Client: What surface does this nanobody cover on its target, an N-acetyltransferase from Amnibacterium?

The target sequence is: MTEISVEHDAEHDRYVALLEGEPIGELVYRDTAEGRVFTHSGIVPEHEHHGYGTQMVRAGLDDTRQAGIRPIGQCPMVRNFLAEHPDYARPLER

The starting nanobody is: QVQLVESGGGSVQAGGSLRLSCVASGDTSSIYAMGWFRQAPGKEREGVAALSLVTGYAYYADSVKGRFTVSLDNAKNTVYLQMNSLKPEDTALYYCAAATRFPLNYNDPKSYDYWGQGTQVTVSA

Computed backbone of the complex, before any changes:
Amino acid sequence: MTEISVEHDAEHDRYVALLEGEPIGELVYRDTAEGRVFTHSGIVPEHEHHGYGTQMVRAGLDDTRQAGIRPIGQCPMVRNFLAEHPDYARPLER
Amino acid sequence: QVQLVESGGGSVQAGGSLRLSCVASGDTSSIYAMGWFRQAPGKEREGVAALSLVTGYAYYADSVKGRFTVSLDNAKNTVYLQMNSLKPEDTALYYCAAATRFPLNYNDPKSYDYWGQGTQVTVSA
């Protein structure tokens, strides 16, 4: 199974999924006093159903939690991930 | 092949509004993003607003944030740019662009493969 890399594009408040160097998706957020709200997400149609969306979400949530920020799922992909992995809803504080 | 046709440009006084349209035709199923760019005389083309067709997220240049809104009518393959509170510095030739690869930078013209011919917006003081 080919894995993606995920880059944090902090300038544009998003994480970008790359497959062999080609960008294939993004996970967009808005930082608030309550936490990092993930508002939009998607993988281009030709690369759907290969687990890339889950890999992207996991990487984005890992980075968010390591920064001590509470992840909040608004878009369906993150909401579904957090429902299946409730430990991810808590920051790795301090 | 994708063809893009802009419309809705014109002259308006400062404080006014205009709505630009961009109709996409051809092989539109592979378009991942549509963007609006503008170019004033003697200046480089700059990104104004863009919409991801993959995620639905909209990007705006700082200079237009809060004044301009980009939206999509999927049924008509049409992207709109609603331009409110127009200023003389918004005067430019406005271009619609389409990306058939996922953009790394929605404001970068190099991310876009297809371009319209432009529609002129002129804002008088």

Consultant: It covers several strands and an adjoining loop, where nonpolar patches lie among charged side chains. Every structure and binding effect described here is computed, not measured. Numbering is sequential along each chain, without an antibody scheme. Each design modifies the parent sequence, meaning the best so far.

Client: Binder Thr55 hydrogen-bonds to target Glu26, while Phe102 covers target Pro23 through Glu26 and Val44. What do T55G and F102Y do to complex formation?

Consultant: It is predicted to be strongly disfavoured. No reliable binding arrangement emerges, so contacts cannot explain the loss.

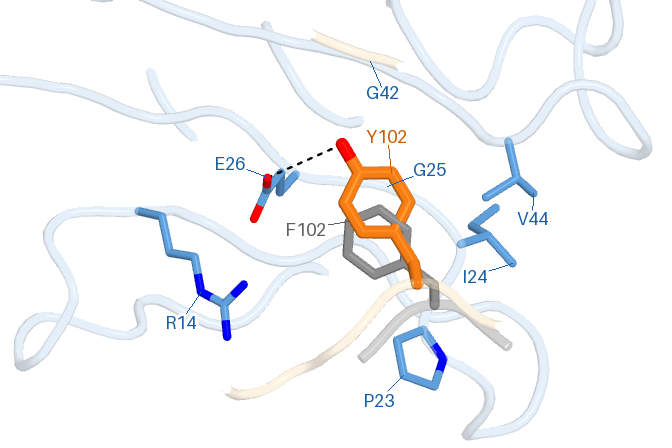
F102Y is shown near target Pro23, Glu26 and Val44, with the old side chain gray, the new orange and target residues blue. These views use one predicted model apiece and draw its polar contacts as dashes; the text follows the consensus of the predictions, so the two can differ.

Client: How would you categorise T55I, G56A and Y57W? Thr55 bonds to target Glu26, Gly56 grazes target His40, and Tyr57 rests against target Val28 and His40.

Consultant: Affinity-reducing, by prediction. Trp57 keeps the same partners, Ala56 makes no stable contact, and Ile55 reaches target His40 but loses the hydrogen bond. That loss may outweigh gains elsewhere.

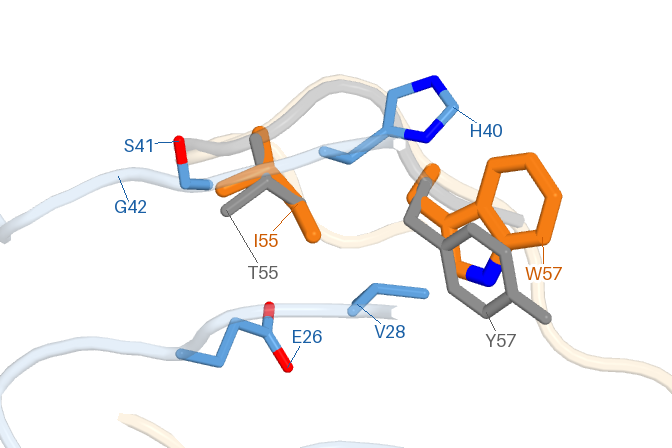
T55I and Y57W appear beside target Glu26, Val28 and His40.

Client: Do Y57F and Y59S favour binding? Tyr57 meets target Val28 and His40, while Tyr59 has no lasting partner.

Consultant: They favour predicted binding, and both enter the parent sequence. Phe57 retains those contacts and Ser59 remains unengaged. The hydroxyl at 57 seems dispensable, though the contacts do not explain the gain.

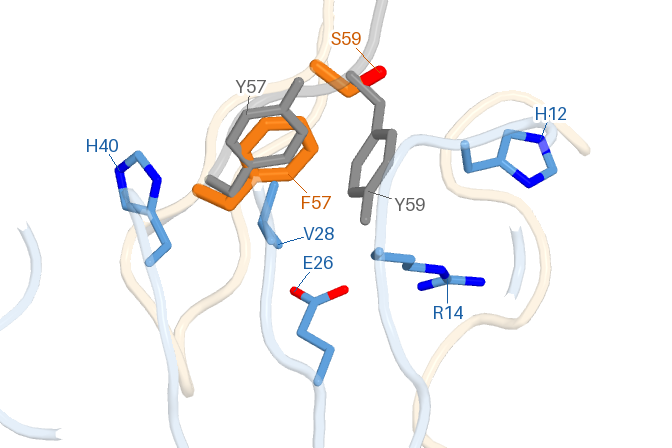
Y57F and Y59S are drawn with target Glu26, Val28 and His40.

Client: What about complex formation with T55V and F57Y? Thr55 bonds to target Glu26, and Phe57 lies against target Val28 and His40.

Consultant: It is expected to be strongly disfavoured. Tyr57 keeps the ring contacts, and Val55 adds target His40 but cannot hydrogen-bond through its side chain. Valine resembles threonine in size, so the missing hydroxyl may matter.

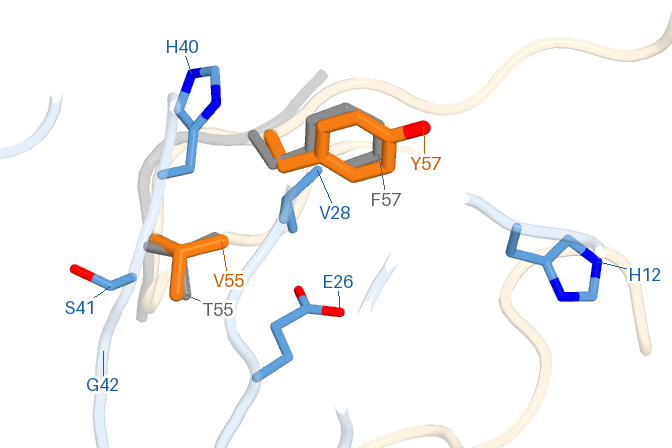
T55V and F57Y are shown against target Glu26, Val28 and His40.

Client: Categorise Y32R, F102L and N105D. Tyr32 touches target Val44 and hydrogen-bonds to target Glu46, Phe102 spans target Pro23 through Glu26 and Val44, and Asn105 skims target His12 and Arg14.

Consultant: Affinity-enhancing in the prediction, so all are carried forward. Arg32 lies along target Val44 and Pro45 and forms a salt bridge with target Glu46. Leu102 covers less surface, Asp105 meets target His12, and binder Ser52 gains a hydrogen bond to target Glu26. Charge pairing plausibly helps, but its contribution is not isolated.

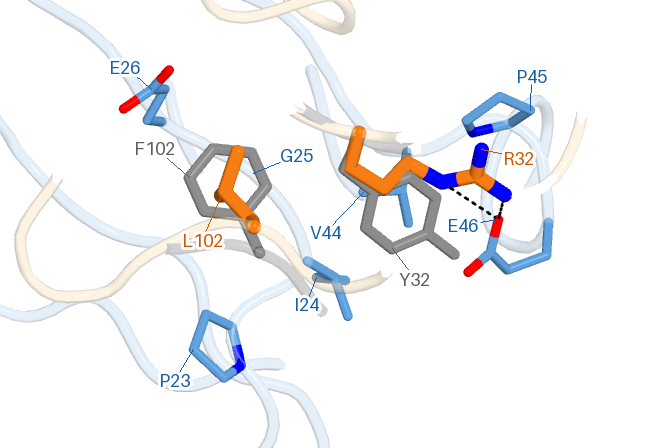
F102L and Y32R appear with target Pro23, Glu26, Val44 and Glu46.

Client: Val54 contacts target Gly42, Ile43 and Val44, and Leu102 contacts target Pro23, Gly25 and Glu26. Do V54I and L102R favour binding?

Consultant: They strongly disfavour predicted binding. The nanobody cannot be placed with confidence, leaving the cause uncertain.

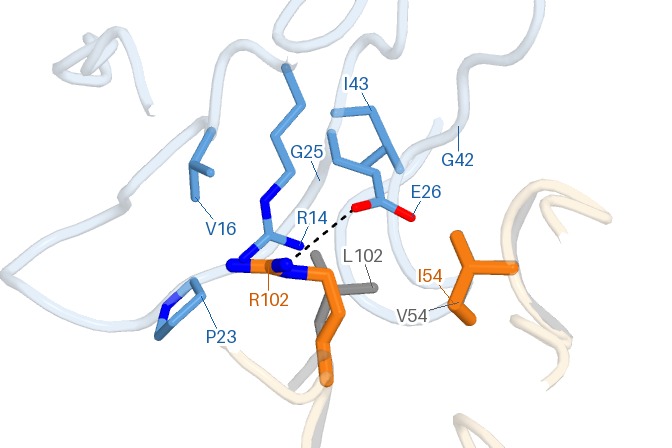
L102R and V54I are drawn near target Pro23, Gly25, Gly42 and Ile43.

Client: Predict the effect of F57Y and D105R. Phe57 sits on target Val28 and His40, and Asp105 on target His12.

Consultant: Complex formation is predicted to be disfavoured. Tyr57 keeps its partners, Arg105 only brushes target Arg14, and binder Pro103 loses a backbone hydrogen bond to that arginine. Neighbouring positive charges may contribute.

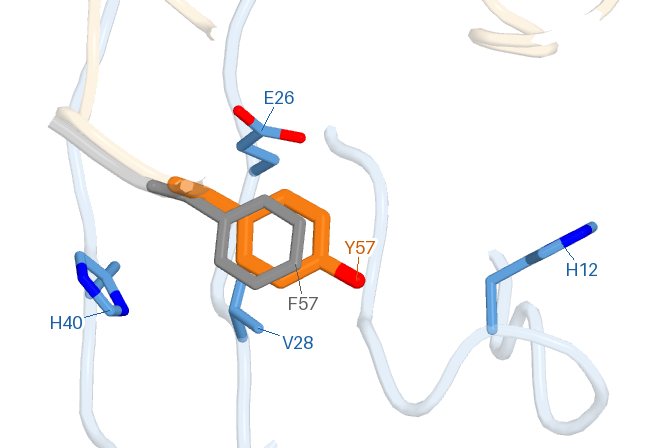
F57Y is shown beside target Val28 and His40.

Client: Where do S59Y and L104F fall? Ser59 has no stable contact, while Leu104 touches target Pro23 and bonds through its backbone to target Arg14.

Consultant: They are computed to enhance affinity, and both join the parent sequence. Phe104 keeps those contacts and adds target Val16, while the restored Tyr59 now hydrogen-bonds to target Glu26. Leu102 gains target Ile24 and Val44, although binder Thr55 and Pro103 lose their hydrogen bonds. Broader nonpolar coverage and the new bond could both help.

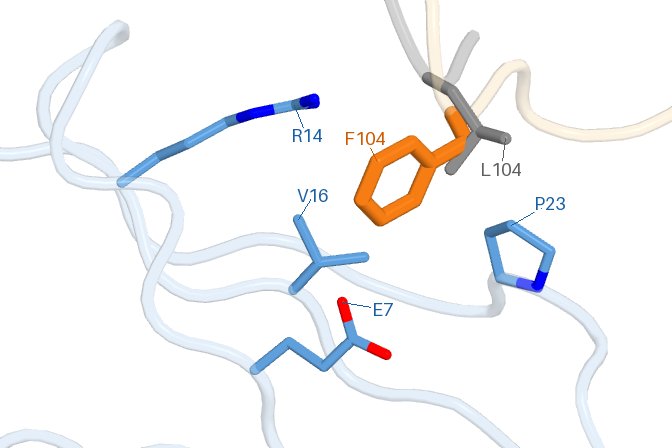
L104F appears with target Arg14, Val16 and Pro23.

Client: Comment on R32K and Y106K. Arg32 pairs with target Glu46, and Tyr106 leans on target Glu26 and hydrogen-bonds to it.

Consultant: They disfavour modelled binding. Lys32 preserves the salt bridge, and Lys106 forms one with target Glu26 but sits near target Arg14. Repulsion there may outweigh the attraction.

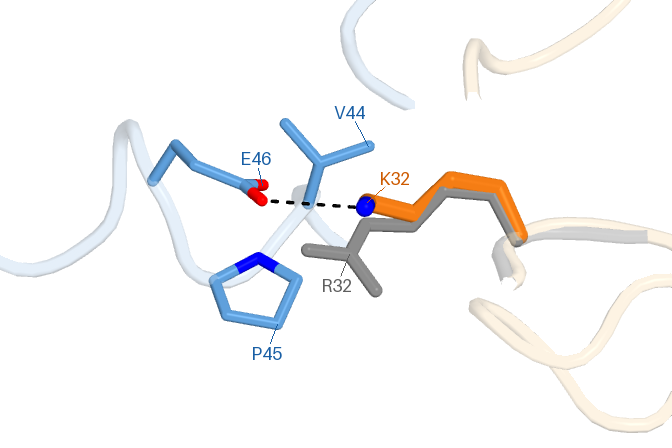
R32K is drawn against target Val44, Pro45 and Glu46.

Client: How does the complex fare with V54I, T55K and F57Y? Val54 covers target Gly42 through Val44, Thr55 meets target Glu26 and Ser41, and Phe57 meets target Val28 and His40.

Consultant: Its formation is predicted to be strongly disfavoured. Tyr57 holds its contacts, but Ile54 retains only target Val44, and Lys55 touches target Ser41 and Gly42 without forming a salt bridge. Larger side chains probably fit this strand poorly.

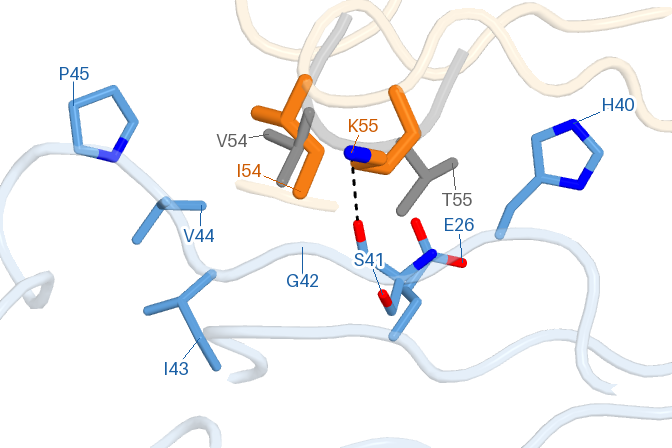
V54I and T55K appear along target Ser41 through Val44.

Client: Categorise S52R and T55A. Ser52 hydrogen-bonds to target Glu26, and Thr55 adjoins target Glu26 and Ser41.

Consultant: Sharply affinity-reducing, as predicted. There is no dependable structure to interpret, so crowding by arginine is only a guess.

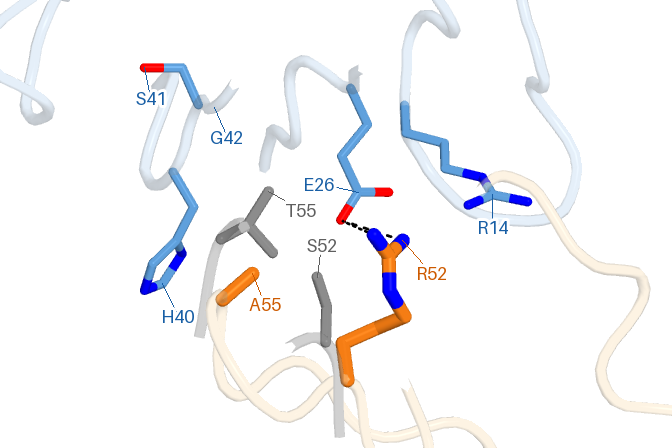
T55A and S52R are shown near target Glu26 and Ser41.

Client: Do R32H, V54A and Y106K help binding? Arg32 pairs with target Glu46, Val54 covers target Gly42 through Val44, and Tyr106 bonds to target Glu26.

Consultant: They are expected to disfavour it. His32 trades the salt bridge for a hydrogen bond, Ala54 scarcely reaches the surface, and Lys106 again pairs with target Glu26 close to target Arg14. Any of these could contribute.

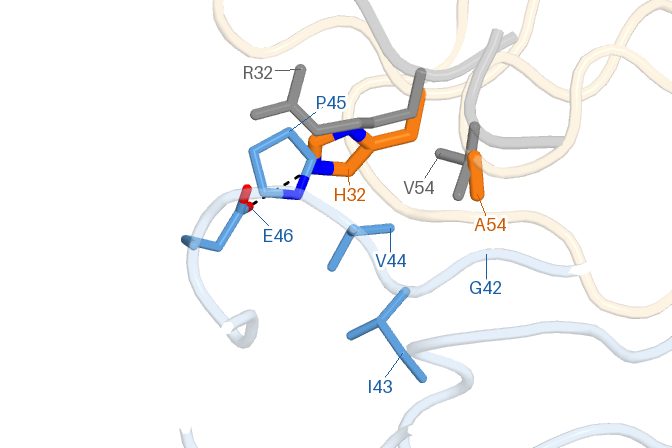
R32H and V54A are drawn with target Gly42 through Glu46.

Client: Predict the outcome of R32Y, G56M and L102R. Arg32 pairs with target Glu46, Gly56 grazes target His40, and Leu102 covers target Pro23 through Gly25 and Val44.

Consultant: Complex formation is computed to be heavily disfavoured. The nanobody shifts, Tyr32 offers a hydrogen bond instead of the salt bridge, Met56 adds little, and Arg102 keeps only target Val44. Charge probably suits that nonpolar patch poorly.

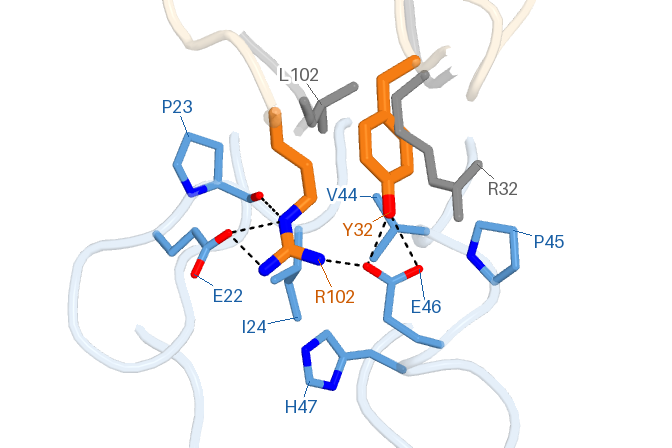
L102R and R32Y appear near target Pro23, Val44 and Glu46.

Client: How do you class Y59L and R101K? Tyr59 bonds to target Glu26, and Arg101 brushes target Glu22.

Consultant: Strongly affinity-reducing in the prediction. Lys101 stays peripheral and Leu59 loses contact. This suggests the tyrosine's bond matters in this parent sequence, even though Thr55 regains its own to target Glu26.

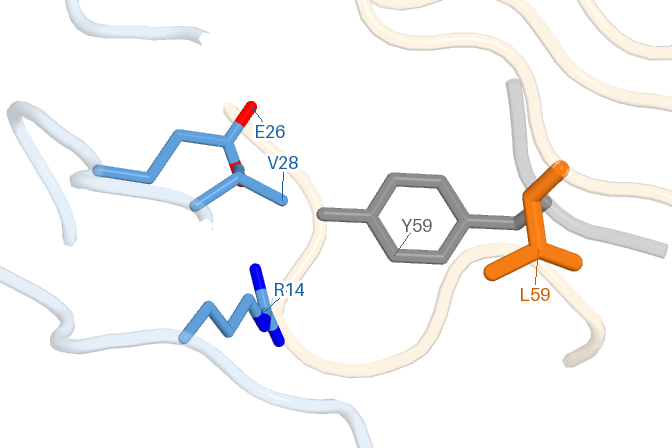
Y59L is shown with target Arg14, Glu26 and Val28.

Client: Leu102 covers target Pro23 through Gly25 and Val44, and Phe104 covers target Val16 and Pro23. Does exchanging them, L102F with F104L, favour binding?

Consultant: It greatly disfavours predicted binding. Phe102 trades target Pro23 for Glu26, and Leu104 keeps only its backbone bond. Binder Pro103 takes over the vacated patch, but binder Arg32, Ser52 and Val54 lose contacts. The ring's position apparently matters across the interface.

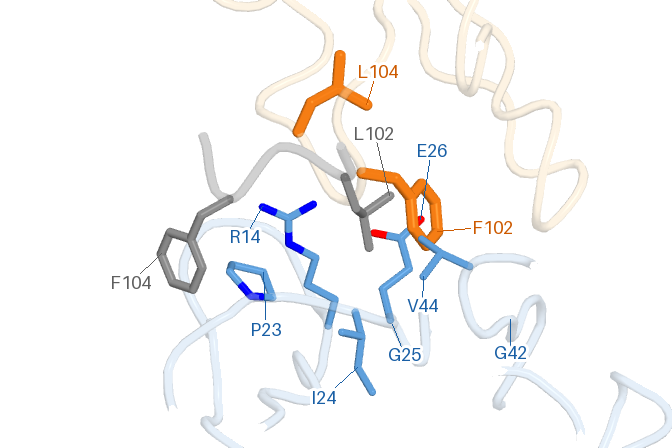
L102F and F104L are drawn beside target Arg14, Pro23 and Val44.

Client: What is expected of T55L and P103Q? Thr55 meets target Glu26 and Ser41, and Pro103 skims target Arg14.

Consultant: Complex formation is expected to be strongly disfavoured. Leu55 adds target Gly42 and Gln103 makes a backbone bond to target Arg14, yet binder Arg32, Val54 and Tyr106 lose contacts. Extra bulk or a less rigid loop may unsettle the fit.

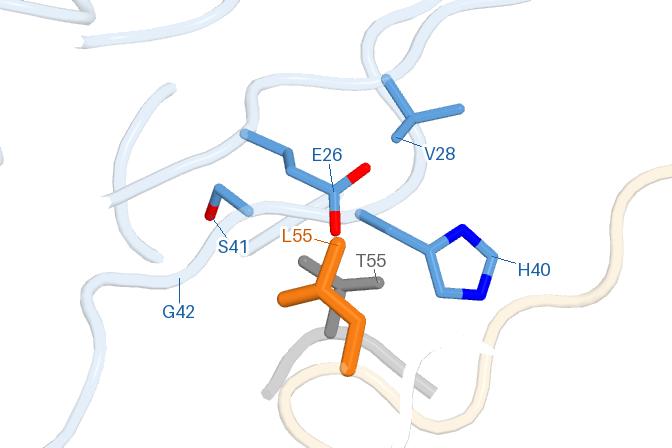
T55L appears against target Glu26, Ser41 and Gly42.

Client: Categorise V54L and F104W. Val54 rests on target Gly42 through Val44, and Phe104 on target Val16 and Pro23.

Consultant: Affinity-reducing, as modelled. Leu54 keeps the same partners, and Trp104 extends to target Glu7 and Leu18. These contacts do not account for the decline.

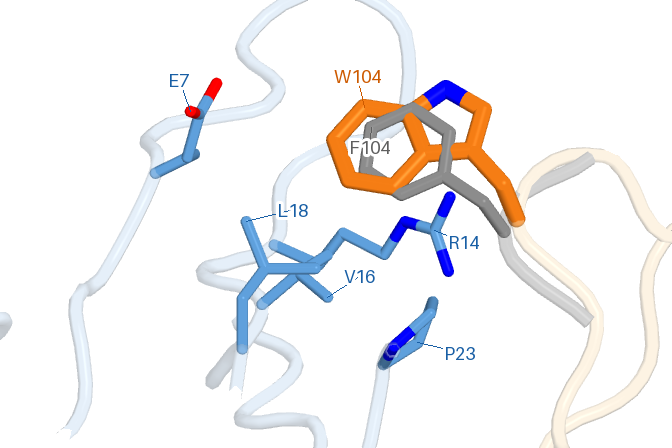
F104W is shown among target Glu7, Val16, Leu18 and Pro23.

Client: Do R32Y and F104L favour binding? Arg32 pairs with target Glu46, and Phe104 touches target Val16 and Pro23.

Consultant: They are predicted to disfavour it. Tyr32 replaces the salt bridge with a hydrogen bond, Leu104 misses target Val16, and Leu102 loses target Val44. Lost charge pairing and reduced burial are both plausible causes.

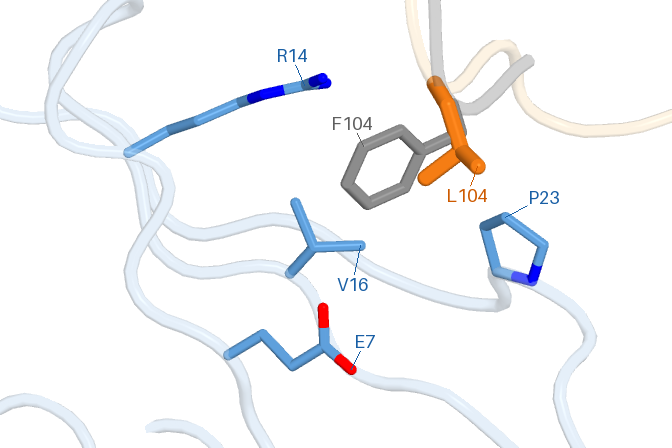
F104L is drawn with target Arg14, Val16 and Pro23.

Client: How do V54L and F57W affect complex formation? Val54 contacts target Gly42 through Val44, and Phe57 contacts target Val28 and His40.

Consultant: It is computed to be disfavoured. Both larger residues keep their partners, while Arg32 loses target Val44. Bulk may disturb the fit, though the evidence is thin.

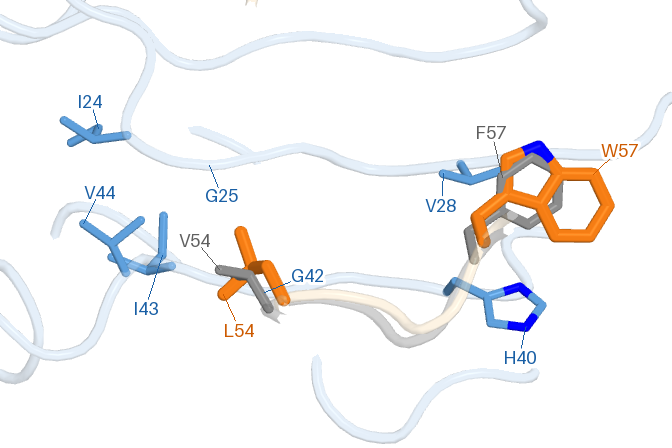
V54L and F57W appear beside target Val28, His40 and Val44.

Client: Which design is best overall?

Consultant: The one carrying the substitutions Y32R, Y57F, F102L, L104F and N105D. It is predicted to bind far better than the start, with a confidently modelled interface.

Its sequence is: QVQLVESGGGSVQAGGSLRLSCVASGDTSSIRAMGWFRQAPGKEREGVAALSLVTGFAYYADSVKGRFTVSLDNAKNTVYLQMNSLKPEDTALYYCAAATRLPFDYNDPKSYDYWGQGTQVTVSA

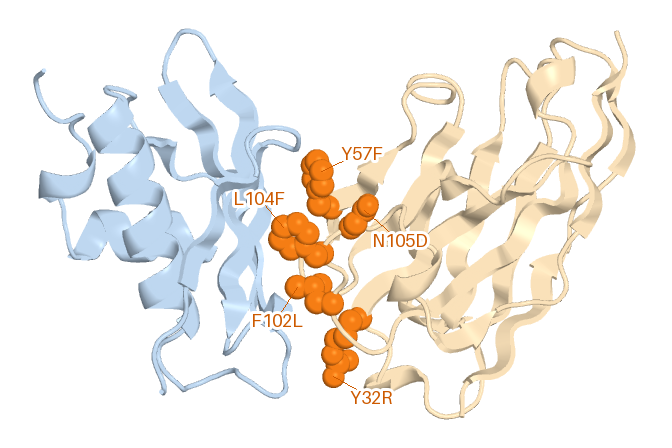
The whole complex shows the target in pale blue and the binder in pale orange, with side chains that differ from the start as orange spheres.

Client: What does this target want from a binder?

Consultant: The predictions favour hydroxyl groups around target Glu26, supplied by binder Ser52, Tyr59 and Tyr106. Around these, they favour closely fitted nonpolar side chains: Val54 on target Gly42 through Val44, Phe57 on target Val28 and His40, Leu102 on target Pro23 through Gly25, and Phe104 on target Val16 and Pro23. They also favour a compact Thr55, and Arg32 opposite target Glu46.

Because substitutions come in groups, individual preferences remain inferences. Still, the predictions argue against replacing Thr55, resizing Val54, putting positive charge at binder positions 52, 102 or 106, or enlarging Phe57 or Phe104 to tryptophan, even where that reaches more of the target.